Reading the Interface Between a Minibinder and a WGR Domain-Containing Protein

The starting design is a minibinder of 87 residues: PSAFADEAFAALHDPALDEEPAEENPFAPFLMGLPTEGERVLREEGIEALRAYARREMSGEEYRRFRRQYREFRRNLEERRARRRAA

Its target is a WGR domain-containing protein, or possibly one domain of it: MTRPRMIFPKSRDSATSRAESKTDYEIYATYRRTTEGAFVGLLKVVRKTDGRLLFPFAGAPDIGPFDSGREAREAAQRYGENVVTGDLQNPEA

The binder lies mainly against the target's strands. From its first helix, Phe9 rests on target Tyr28 and His13 hydrogen-bonds to the backbone of target Ala29. Binder Asn25 meets target Thr30 and Tyr31, while binder Met32 covers target Thr30 and Leu42 through Lys44. Salt bridges join binder Asp18 to the target's helical Arg70 and Arg73, and binder Glu39 and Arg43 to target Lys44 and Glu26, respectively.

Every structure and outcome here is computed, and none is measured. Each step makes one or more replacements in the current lead, the best design so far, which at first is the starting design.

1. Problem: Binder Phe9, in helix 1, lies against target Tyr28. What does Phe9Met do? Solution: It is predicted to be very harmful, and Phe9 stays. No reliable binding arrangement emerges. A flexible methionine is probably a poor substitute for a flat ring against the tyrosine.

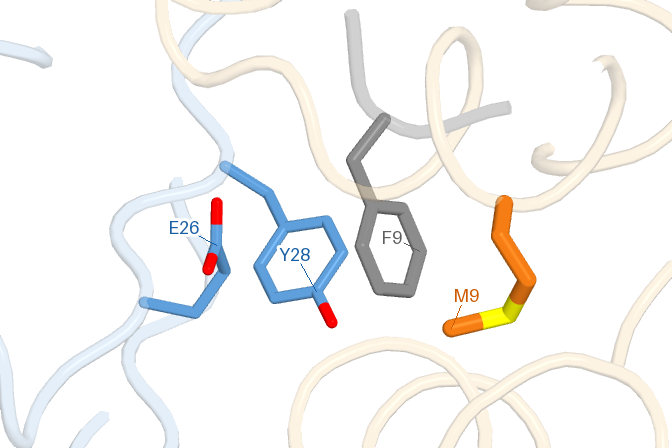
Phe9Met beside target Glu26 and Tyr28, with the old side chain in gray, the new one in orange and target residues in blue. The close-ups each come from a single predicted structure, whose polar contacts are dashed; only those that persist from model to model count as bonds in the text.

2. Problem: Binder loop residue Leu34 grazes target Lys44. Glu39, in binder helix 4, forms a salt bridge with that lysine and both touches and hydrogen-bonds to target Tyr28. How do Leu34Val and Glu39Lys fare together? Solution: The pair scores far below the current lead and is dropped. The binder cannot be placed with confidence. Repulsion between the new lysine and target Lys44 is plausible, although the valine may share the blame.

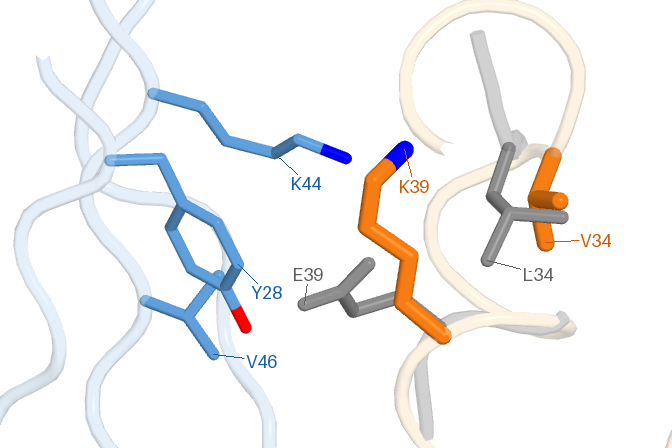
Glu39Lys and Leu34Val with target Tyr28, Lys44 and Val46.

3. Problem: Binder Ala5, in helix 1, has no lasting target contact, and binder loop residue Glu23 bonds backbone to backbone with target Arg33. What follows from Ala5Tyr with Glu23Gln? Solution: The modelled interface improves greatly, and both replacements enter the current lead. Tyr5 lies against target Glu26 and Tyr28 and hydrogen-bonds to both, while Gln23 keeps the backbone bond. Binder Thr36 gains contact with target Leu53, though binder Glu39 loses its salt bridge and binder Arg43 its packing against target Glu26. The tyrosine's ring and hydroxyl seem the likelier cause, but this step does not separate the replacements.

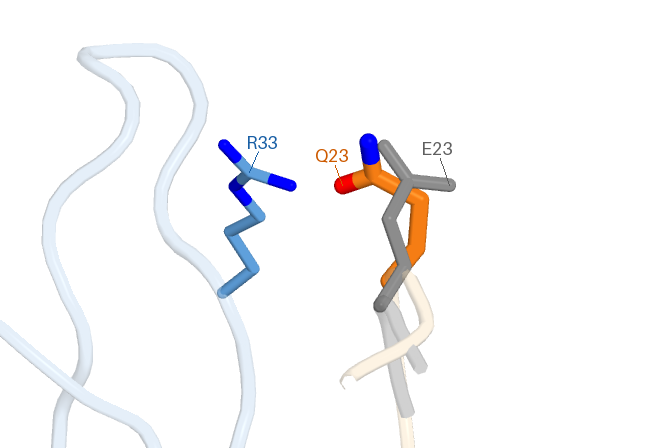
Glu23Gln next to target Arg33.

4. Problem: In binder helix 4, Thr36 nestles against target Val46 and Leu53 and hydrogen-bonds to the backbone of target Gly51. What is the effect of Thr36Asp? Solution: It is expected to hurt badly, so threonine remains. The prediction finds no dependable complex, perhaps because aspartate brings a charge to a nonpolar patch and has no hydroxyl to donate a hydrogen bond.

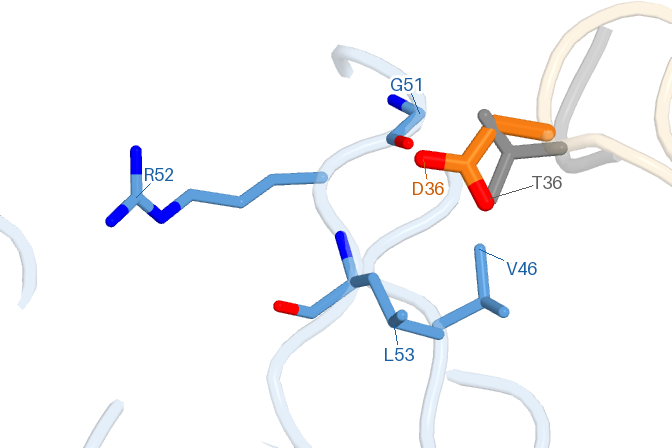
Thr36Asp among target Val46, Gly51, Arg52 and Leu53.

5. Problem: Leu31, in binder helix 3, now only brushes target Lys44. How does Leu31Gln compare? Solution: It comes out far behind in the prediction, with no trustworthy placement, and is discarded. So faint a contact does not explain the loss. Leucine may instead support the binder's own fold.

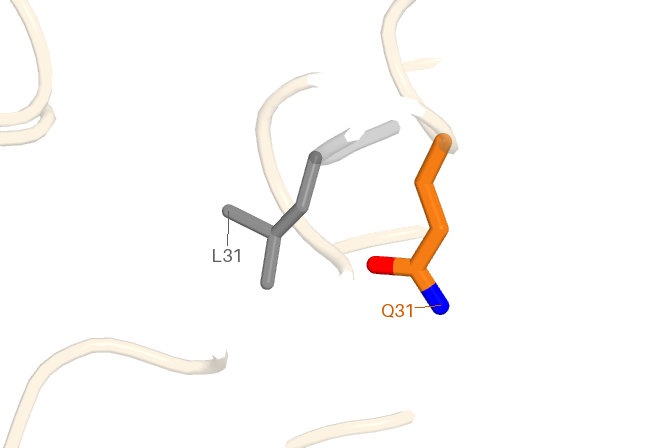
Leu31Gln, with no target residue near enough to draw.

6. Problem: The same binder leucine, at the fringe of target Lys44, takes a charge in Leu31Glu. What happens? Solution: This variant scores far below the current lead, which keeps Leu31. Its position on the target is uncertain. Losses with both a neutral and a charged polar residue suggest that the site needs hydrophobic character.

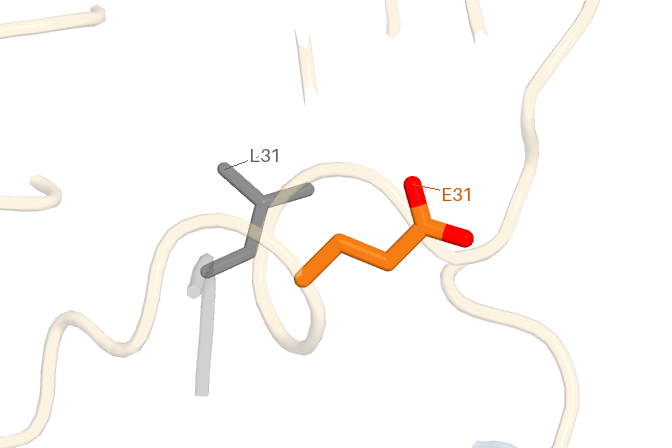
Leu31Glu, with no target residue within drawing range.

7. Problem: Binder His13 reaches from helix 1 to hydrogen-bond with the backbone of target Ala29. Where does His13Glu rank? Solution: The modelled interface deteriorates sharply, leaving no convincing arrangement, and histidine is retained. Histidine can donate a hydrogen bond to a backbone carbonyl whereas charged glutamate cannot, which may account for the difference.

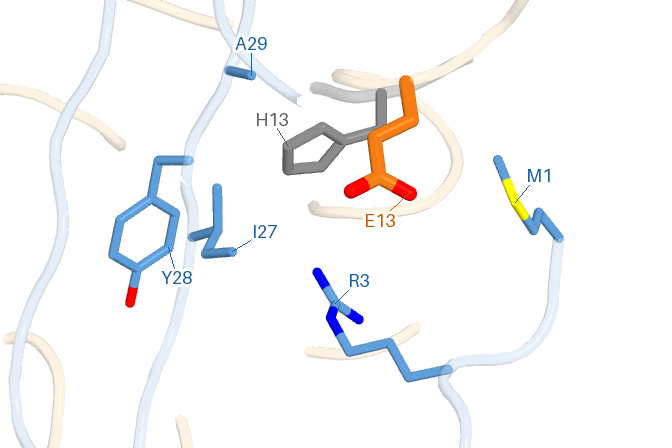
His13Glu near target Ile27, Tyr28 and Ala29, along with Met1 and Arg3.

8. Problem: Binder Tyr5 packs against and hydrogen-bonds to target Glu26 and Tyr28. What does Tyr5Val bring? Solution: The replacement is predicted to be very harmful and is not kept. No credible docking results. Valine presumably lacks both the reach and the hydroxyl, which supports an important role for the tyrosine in step 3.

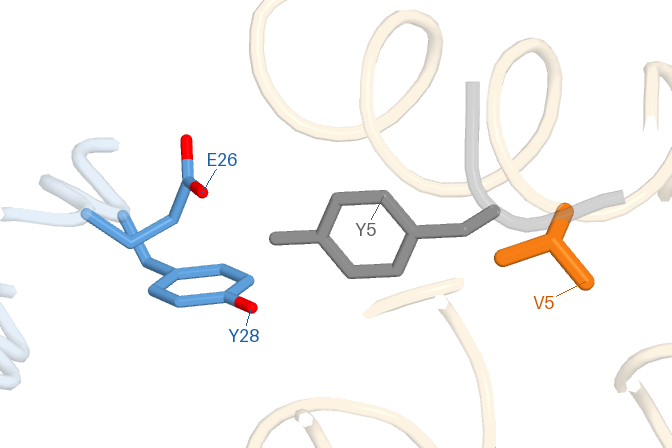
Tyr5Val facing target Glu26 and Tyr28.

9. Problem: Binder His13 bonds to the backbone of target Ala29, and binder loop residue Asn25 touches and hydrogen-bonds to target Thr30. How does His13Glu fare alongside Asn25Asp? Solution: The combination comes out far behind in the prediction, and neither replacement stays. The complex is again poorly defined. Since His13Glu alone already causes a large loss, little can be inferred about the aspartate.

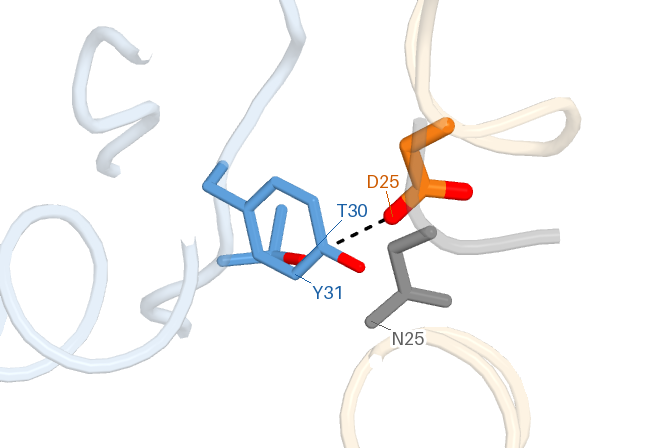
Asn25Asp beside target Thr30 and Tyr31.

10. Problem: Arg74, in binder helix 6, makes no consistent contact with the target. What comes of Arg74Met? Solution: It is predicted to be helpful and joins the current lead. Met74 has no regular target partner either, and binder Asp18 stops packing against target Arg73. The contacts do not explain the gain, which might arise within the binder itself.

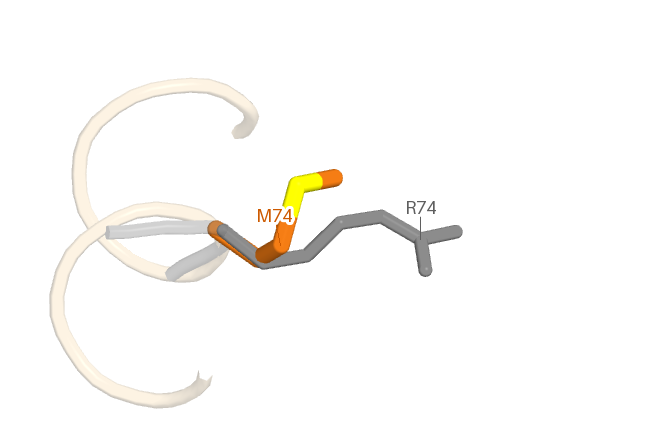
Arg74Met, with no target residue close enough to show.

11. Problem: Binder Glu39 touches and hydrogen-bonds to target Tyr28 and lies near the similarly charged target Glu26. What does Glu39Leu change? Solution: The variant scores above the current lead and takes its place. Leu39 still rests on Tyr28, without the hydrogen bond, and binder Tyr5 loses its packing against target Glu26. Removing repulsion while keeping contact with the ring probably outweighs these losses. A preference for a nonpolar residue would also fit the lysine result in step 2.

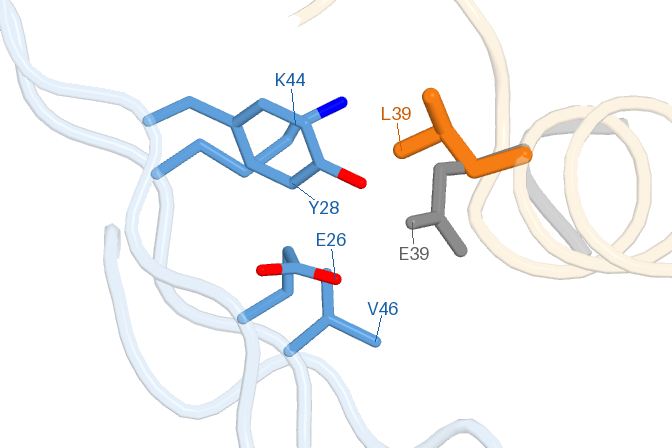
Glu39Leu amid target Glu26, Tyr28, Lys44 and Val46.

12. Problem: Binder Leu12, in helix 1, leans on target Tyr28, and binder Arg43, in helix 4, lies against the likewise positive target Lys48. What results from Leu12Ile with Arg43Gln? Solution: Together they are expected to hurt, and both are set aside. Ile12 has no persistent target contact, and Gln43 only skims target Glu26, Tyr28 and Lys48, although binder His13 now touches Tyr28. Lost packing may outweigh the relief of charge repulsion, but either replacement could be responsible.

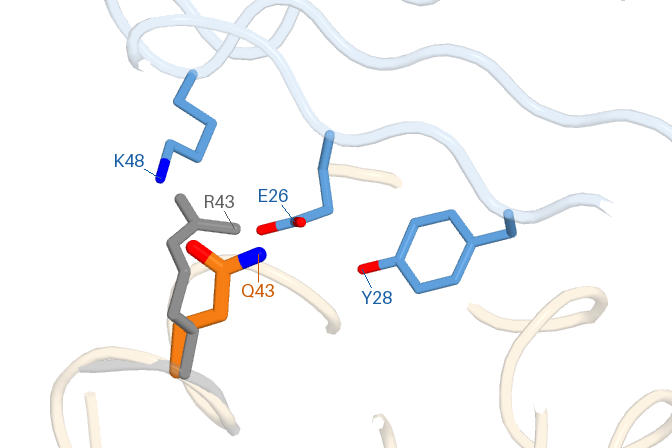
Arg43Gln with target Glu26, Tyr28 and Lys48.

13. Problem: Met32, in binder helix 3, now sits against target Tyr28, Leu42 and Leu43 and makes a backbone hydrogen bond to target Lys44. How does Met32Tyr perform? Solution: The modelled interface deteriorates, so methionine stays. Yet Tyr32 keeps those contacts, adds packing with target Thr30 and Lys44, and hydrogen-bonds to the backbones of target Tyr28 and Leu42. Binder Leu12 also reaches Thr30. These additions leave the loss unexplained, though flexible methionine may fit the site with less strain than a rigid ring.

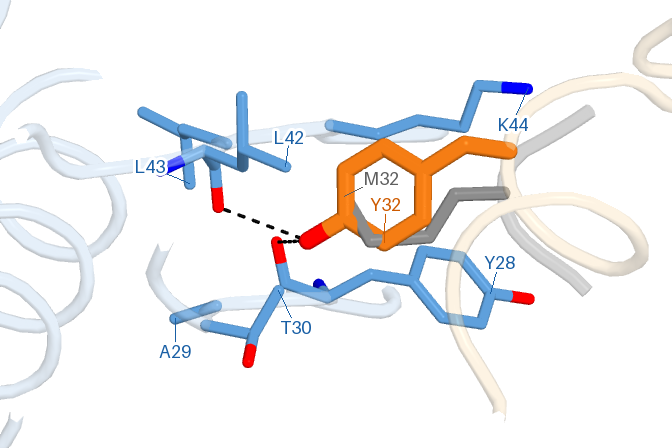
Met32Tyr among target Tyr28, Ala29, Thr30, Leu42, Leu43 and Lys44.

14. Problem: Binder Asn25 meets target Thr30 through packing and a hydrogen bond. What is the verdict on Asn25Tyr? Solution: It scores below the current lead and is left out. Tyr25 rests on target Tyr31 instead. Binder Leu12 and Met32 pick up contact with Thr30, and Leu12 gains a backbone hydrogen bond to target Arg73. Apparently these do not make up for the small amide's bond to Thr30.

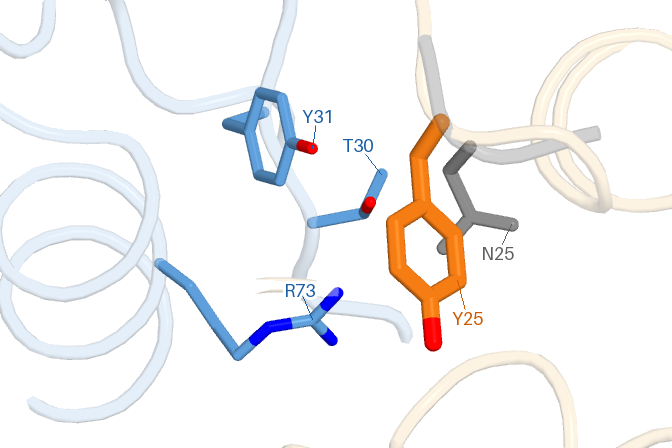
Asn25Tyr near target Thr30, Tyr31 and Arg73.

15. Problem: Binder Arg43 lies along target Lys48, with their positive charges close together. What does Arg43Trp do? Solution: It is predicted to be very harmful, and arginine remains. Trp43 still contacts Lys48 and removes the repulsion, so the contacts offer no clear reason. A long, flexible, positive side chain may suit a site that also has target Glu26 nearby, consistent with step 12.

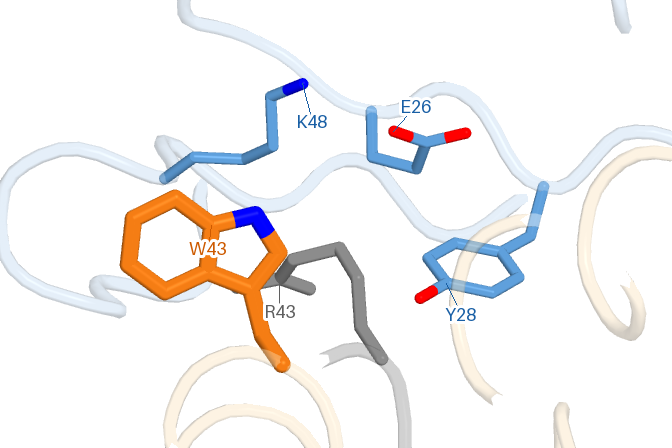
Arg43Trp alongside target Glu26, Tyr28 and Lys48.

16. Problem: Binder Tyr5 hydrogen-bonds to target Glu26 and Tyr28, while binder loop residue Ala22 scarcely reaches target Arg33. How do Tyr5Gln and Ala22Phe compare with the current lead? Solution: They come out far behind in the prediction and are dropped. Gln5 holds no stable contact, and Phe22 makes a backbone hydrogen bond to Arg33. Binder Asp18, Met32 and Arg43 gain packing, but binder Phe9 loses target Glu26, and binder His13 loses its bonds to the backbones of target Ile27 and Ala29. Helix 1 may loosen without tyrosine, though an effect of Phe22 cannot be excluded.

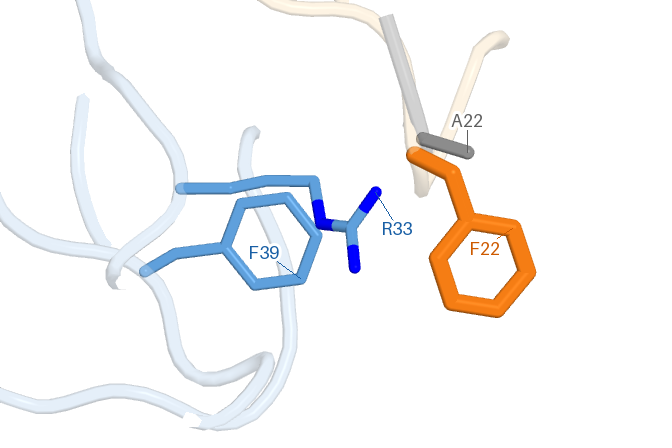
Ala22Phe beside target Arg33 and Phe39.

17. Problem: Binder Tyr5 bonds to target Glu26 and Tyr28, and Leu17, in binder helix 2, lightly meets target Tyr31. What follows from Tyr5Ile with Leu17Met? Solution: The modelled interface deteriorates greatly, and neither replacement is adopted. Ile5 merely grazes the tyrosine's partners, while Met17 forms a backbone hydrogen bond to Tyr31. Binder Phe9 gains target Ile27 and binder Arg43 a salt bridge with target Glu26. However, binder Asn25 loses packing with target Thr30, and binder Thr36 lets go of target Val46 and Gly51. Losing tyrosine is the likelier cause, given step 8, but the effects are not separated here.

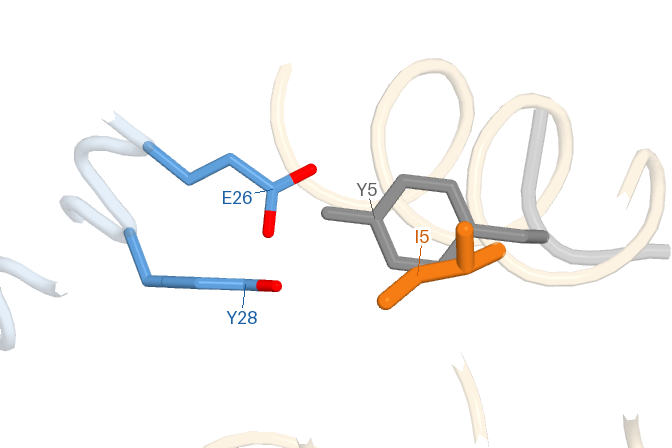
Tyr5Ile opposite target Glu26 and Tyr28.

The best design overall is that of step 11, carrying Ala5Tyr, Glu23Gln, Glu39Leu and Arg74Met. It scores far above the starting design, and its interface is predicted with confidence.

Its sequence is: PSAFYDEAFAALHDPALDEEPAQENPFAPFLMGLPTEGLRVLREEGIEALRAYARREMSGEEYRRFRRQYREFMRNLEERRARRRAA

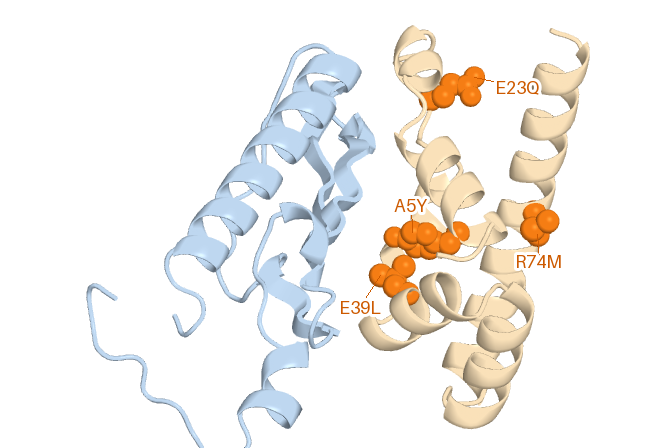
The whole final complex, with the target in pale blue, the binder in pale orange and side chains that differ from the start as orange spheres.

The predictions favor a binder that surrounds target Tyr28 with aromatic and nonpolar side chains, here Phe9, Leu12, Met32 and Leu39, while a tyrosine at binder position 5 hydrogen-bonds to target Glu26 and Tyr28. They also favor well-placed polar groups along the strands: binder His13 for the backbone of target Ile27 and Ala29, binder Asn25 for target Thr30, and binder Thr36 for the patch formed by target Val46, Gly51 and Leu53. Binder Asp18 supplies a salt bridge to target Arg73, although no step tests it. For less evident reasons, the binder does best with leucine at 31, arginine at 43 and methionine at 74.

On the binder, the predictions argue against acidic residues at 13 and 36, polar residues at 31, giving up the rings at 5 and 9, and adding bulky aromatics at 25, 32 or 43, even where these make new contacts.